Tuning a nanobody against a DNA ligase BRCT domain

The starting design is a 126-residue nanobody modelled against the BRCT domain of Coxiella burnetii DNA ligase, which it meets mainly through its CDR2 and CDR3 loops. Every structure and every effect on binding here is computed, not measured.

Target sequence: VVKSEIAGKTFVLTGALKSLTREEAEEKIERSGGKATSSVSKNTDYVIVGENPGSKYEKAKALGISLIDEEAFLKLLKS

Starting nanobody: EVQLVESGGGLVQPGGSLRLSCAASGRTSSIGLMAWYRQAPGKGRELVAGILSPGQTFYADSVKGRFTISRDNAKNTLYLQMNSLRPEDTAVYYCAALLRIRRGGIDVLEVRKYYWGQGTLVTVSS

Numbering runs sequentially along each chain, not by an antibody scheme. The binder's Leu33, Leu47 and Phe58 gather around target Tyr57, on a helix. In CDR3, Ile106 and Val108 rest against target Tyr46, while binder Leu109 forms a backbone-to-backbone hydrogen bond with target Leu67. Each mutant is built from, and compared with, the running best, initially this design.

1. Problem: In CDR3, Tyr114 hydrogen-bonds to target Tyr57 and leans on target Lys61. Which way does predicted affinity move with Y114A? Solution: Nowhere much, so the running best stands. Ala114 makes no lasting contact, and binder Arg102 comes near the like-charged target Lys75. The tyrosine's contacts appear dispensable.

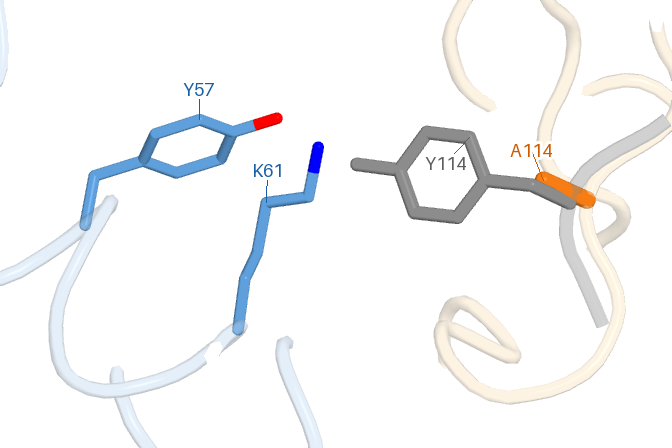
Y114A beside target Tyr57 and Lys61, with the old side chain gray, the new one orange and target residues blue. Dashes in these pictures mark polar contacts in a single prediction; only those that persist from model to model count as bonds in the text.

2. Problem: CDR2's Tyr59 grazes target Asn52, while CDR3's Val108 nestles against target Tyr46, Ser66 and Ile68. Would Y59S/V108F disrupt binding? Solution: Yes, binding is predicted to suffer, and no reliable pose emerges. Phenylalanine may be too bulky for the valine's niche, though neither mutation is tested alone.

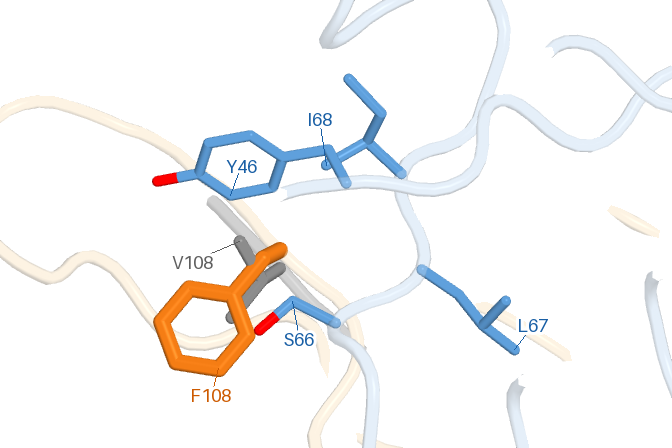
V108F with target Tyr46, Ser66, Leu67 and Ile68.

3. Problem: CDR2's Leu52 rests on target Val49, and CDR3's Gly104 brushes target Glu5. Is L52Y/G104I likely to reinforce the interaction? Solution: No, the prediction is a weaker interaction, with an uncertain pose. Tyrosine could crowd the interface, or losing glycine could restrict how the loop bends.

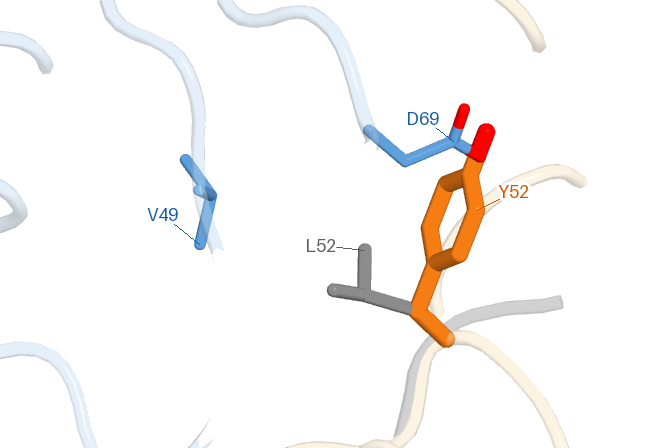
L52Y, laid onto the earlier design's pose, with target Val49 and Asp69.

4. Problem: CDR2's Phe58 lies against target Asn52, Pro53 and Tyr57. What does F58P do to modelled affinity? Solution: It lowers it, leaving no dependable placement. Proline removes the aromatic ring and constrains the backbone, and either could account for the loss.

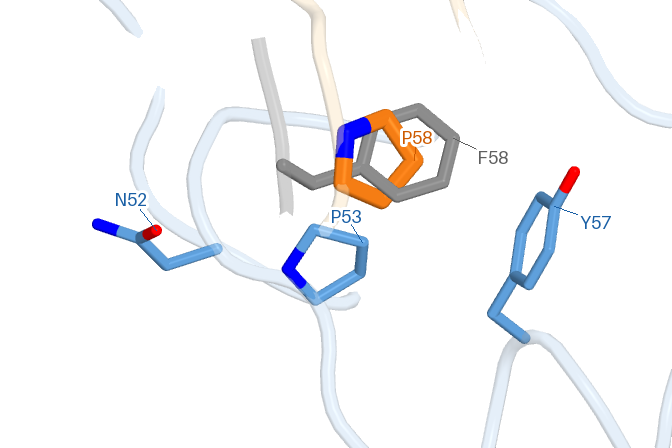
F58P with target Asn52, Pro53 and Tyr57.

5. Problem: CDR2's Ser53 just reaches target Asp69, and CDR3's Arg103 hydrogen-bonds to target Ser66. Which way does predicted affinity move with S53I/R103L? Solution: Downward, and the new contacts are unclear. Leucine's side chain cannot replace arginine's hydrogen bond, and greasy isoleucine may suit an acidic neighbour poorly, but their effects cannot be separated.

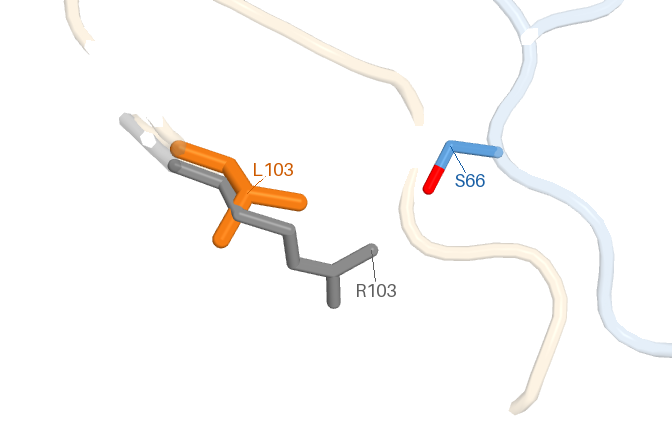
R103L with target Ser66.

6. Problem: CDR1's Leu33 and CDR2's Phe58 both touch target Tyr57, with Phe58 also covering target Asn52 and Pro53. Would L33H/F58G disrupt binding? Solution: Yes, computed binding weakens, with no trustworthy pose. Together, a more polar side chain and a missing ring plausibly strip hydrophobic cover from this patch.

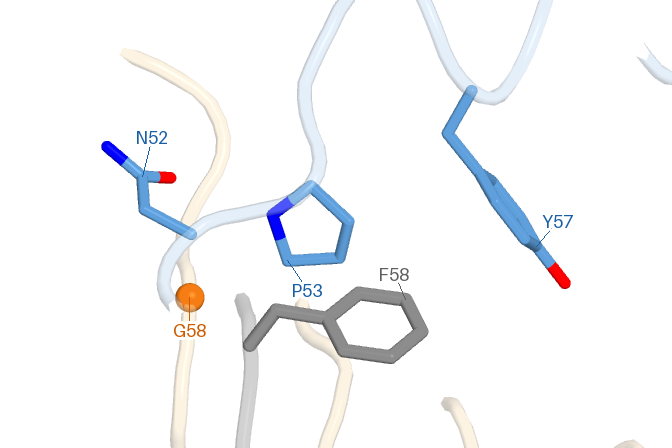
F58G with target Asn52, Pro53 and Tyr57.

7. Problem: CDR2's Pro54 has no consistent target contact, while CDR3's Val111 sits against target Gly64 and Leu67. Is P54S/V111T likely to reinforce the interaction? Solution: Yes, it is predicted to, and this mutant becomes the running best. Thr111 still touches target Leu67 and adds a hydrogen bond to the backbone of target Ile65. Ser54 finds no steady partner. Elsewhere, binder Gln56 and Thr57 gain contacts with target Gly50 and Glu51 respectively, while hydrogen bonds from binder Tyr37 to target Lys61 and binder Gln56 to target Glu70 disappear. Threonine, valine-shaped but carrying a hydroxyl, offers a plausible explanation, although P54S may contribute.

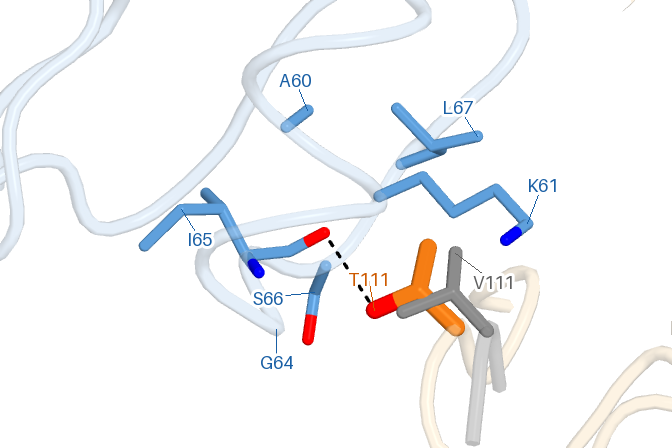
V111T with target residues including Gly64, Ile65 and Leu67.

8. Problem: In CDR3, Asp107 skims target Ile68 and Ala72, and Leu109 holds target Leu67 through both backbone and side chain. What does D107P/L109T do to expected affinity? Solution: It lowers it, and the binder cannot be placed reliably. Proline might distort the nearby backbone pairing, or threonine might offer too little hydrophobic surface.

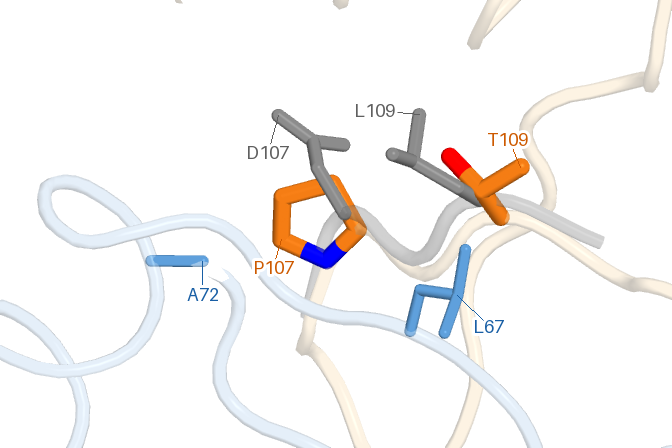
D107P/L109T with target Leu67 and Ala72.

9. Problem: The binder's Thr111 bonds to the backbone of target Ile65 and touches target Leu67. Which way does predicted affinity move with T111S? Solution: Downward. Ser111 keeps both interactions, and binder Arg112 even gains contact with target Gly64, so the contacts don't explain the drop. Threonine's methyl group may help fill space or orient the hydroxyl.

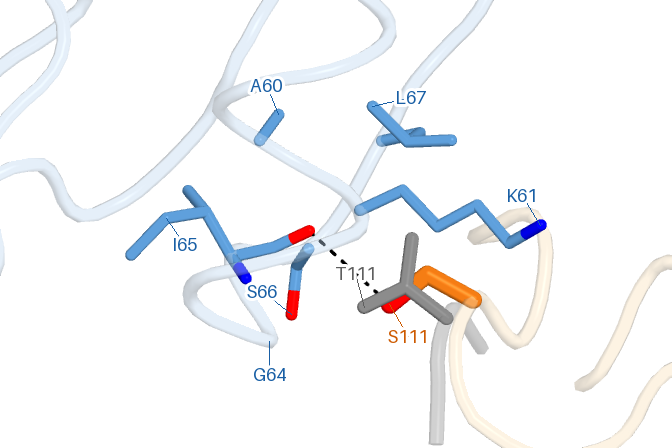
T111S with target residues including Gly64, Ile65 and Leu67.

10. Problem: CDR1's Leu33 leans on target Tyr57. Would L33V disrupt binding? Solution: No, modelled binding looks undisturbed, though the running best keeps leucine. The shorter valine hardly reaches target Tyr57. Among other shifts, binder Tyr37 regains its hydrogen bond to target Lys61, and binder Val108 loses contact with target Tyr46. Close packing at position 33 seems optional.

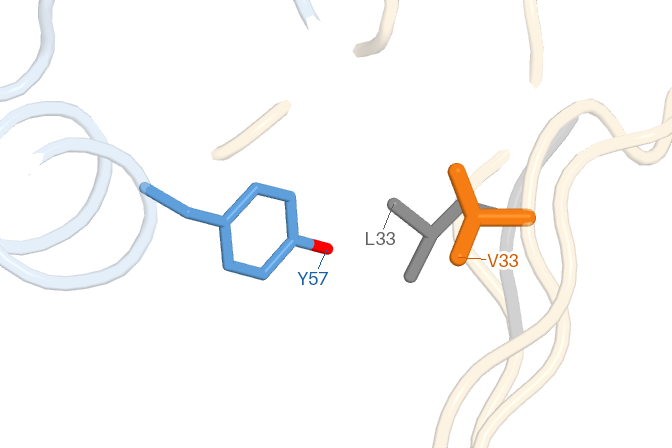
L33V with target Tyr57.

11. Problem: CDR2's Gln56 lies along target Lys18, Gly50 and Glu51, and CDR3's Val108 meets target Tyr46, Ser66 and Ile68. Is Q56H/V108H likely to reinforce the interaction? Solution: No, it is predicted to be severely undermined, with no convincing pose. A ring at position 108 again accompanies a loss, suggesting limited room, but Q56H could also be responsible.

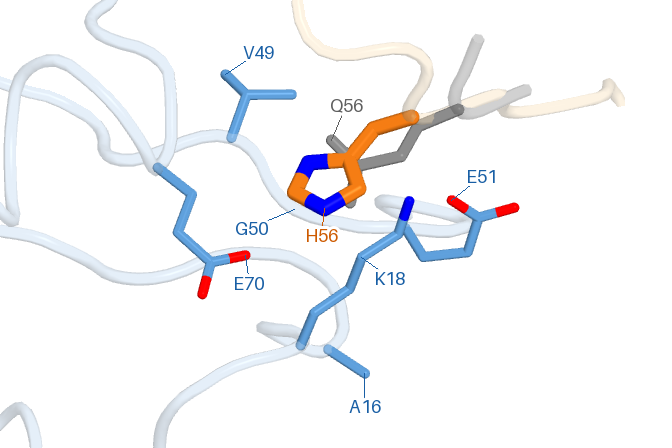
Q56H with target residues including Lys18, Gly50 and Glu51.

12. Problem: The ring of binder Phe58 rests on target Asn52, Pro53 and Tyr57. What does F58Y do to computed affinity? Solution: It lowers it sharply, and the pose is too uncertain to read. Tyrosine adds only a hydroxyl, which may clash or be buried without a partner. Alongside the earlier replacements, this suggests a close fit for phenylalanine itself.

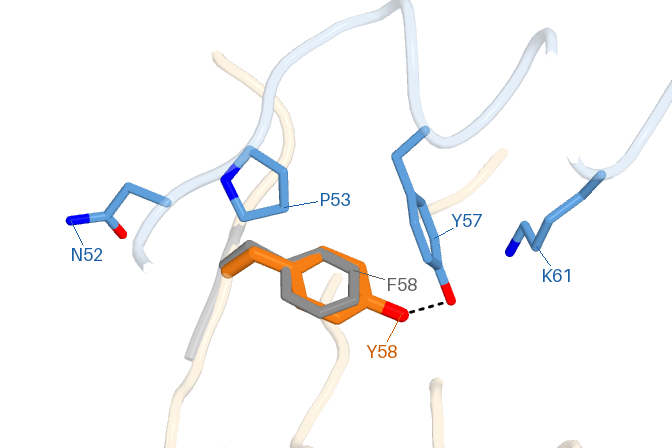
F58Y with target Asn52, Pro53, Tyr57 and Lys61.

13. Problem: In the running best, CDR3's Ile106 contacts target Glu5 and Leu76. Which way does predicted affinity move with I106Y? Solution: Steeply downward, without a credible bound arrangement. A long, polar-tipped aromatic side chain probably fits poorly where compact isoleucine meets the target's helix.

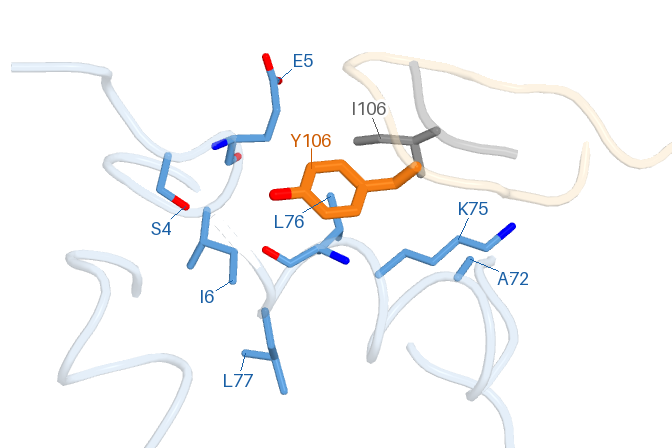
I106Y, laid onto the earlier design's pose, with target residues including Glu5, Ala72, Lys75 and Leu76.

14. Problem: CDR3's Asp107 makes only glancing contact with target Ile68 and Ala72. Would D107Y disrupt binding? Solution: No, predicted binding is about the same, and the mutation is not carried forward. Tyr107 touches those residues just as lightly, while contacts around CDR2 reshuffle. This side chain likely points mostly away from the target, leaving room for a ring.

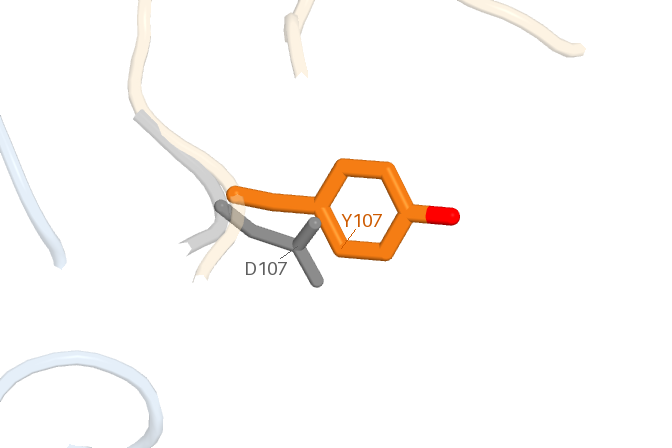
D107Y, with no target residue close enough to be drawn.

15. Problem: CDR3's Leu109 pairs backbones with target Leu67 and also presses against it. Is L109F likely to reinforce the interaction? Solution: Yes, the modelled interaction strengthens, making this the running best. Phe109 preserves both contacts and reaches target Asp69. Binder Gln56 and Phe58 pick up target Val49, binder Tyr37 meets target Glu58, and binder Thr57 loses its backbone hydrogen bonds. The broader ring probably covers more surface without upsetting the backbone pairing.

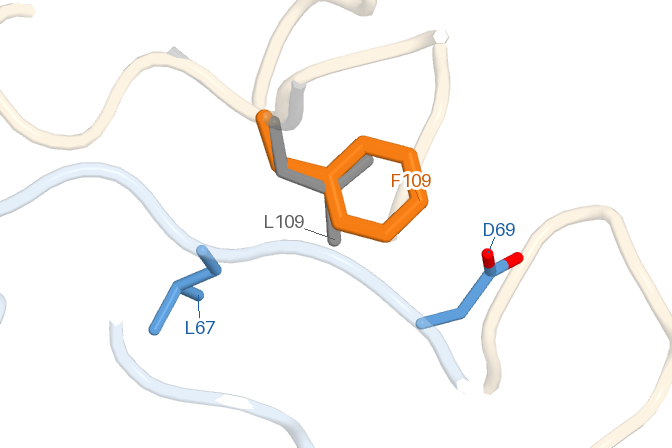
L109F with target Leu67 and Asp69.

16. Problem: The binder's Tyr114 still hydrogen-bonds to target Tyr57 and rests on target Lys61. What does Y114Q do to predicted affinity? Solution: It raises it, and the mutation is kept. Gln114 retains only the contact with target Lys61. Elsewhere, binder Tyr37 hydrogen-bonds to that lysine, binder Phe109 reaches target Ile68, and binder Thr111 bonds to the backbone of target Gly64. Since alanine brings no gain in the starting design, glutamine may help by making room for its neighbours while still touching the lysine.

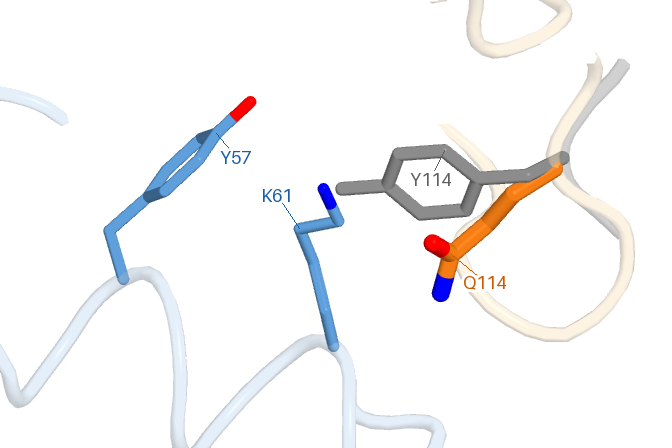
Y114Q with target Tyr57 and Lys61.

The best design overall carries P54S/L109F/V111T/Y114Q. It is predicted to bind far better than the start, with moderate confidence in the modelled interface, where binder Ser54 now hydrogen-bonds to target Asp69.

Final sequence: EVQLVESGGGLVQPGGSLRLSCAASGRTSSIGLMAWYRQAPGKGRELVAGILSSGQTFYADSVKGRFTISRDNAKNTLYLQMNSLRPEDTAVYYCAALLRIRRGGIDVFETRKQYWGQGTLVTVSS

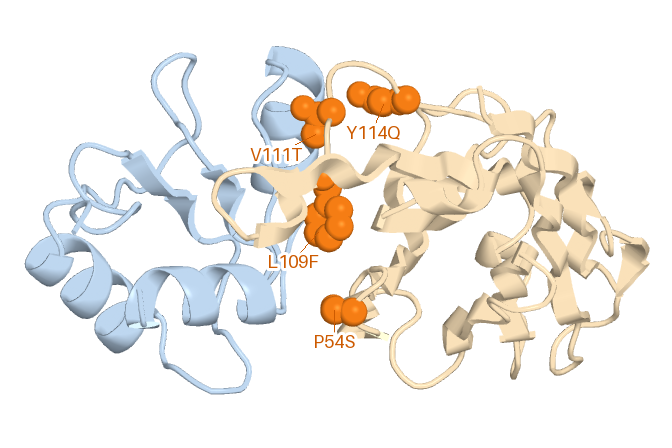
The final complex, with the target pale blue, the binder pale orange and side chains that differ from the start as orange spheres.

So what does this target want? The predictions favor a CDR3 that follows target Gly64 through Asp69, combining backbone hydrogen bonds with close packing. On the binder, that means phenylalanine at 109, threonine rather than serine at 111, and compact hydrophobic residues at 106 and probably 108, with Arg103 bonding to target Ser66. The patch around target Pro53 and Tyr57 favors binder Phe58, while target Lys61 is best accompanied by glutamine at 114 and a hydrogen bond from framework Tyr37.

The binder tolerates valine at 33 and tyrosine at 107. The clearest things to avoid are tyrosine at 58 or 106 and proline at 58. Rings at 108 and proline at 107 also look risky, though that evidence comes only from paired mutations.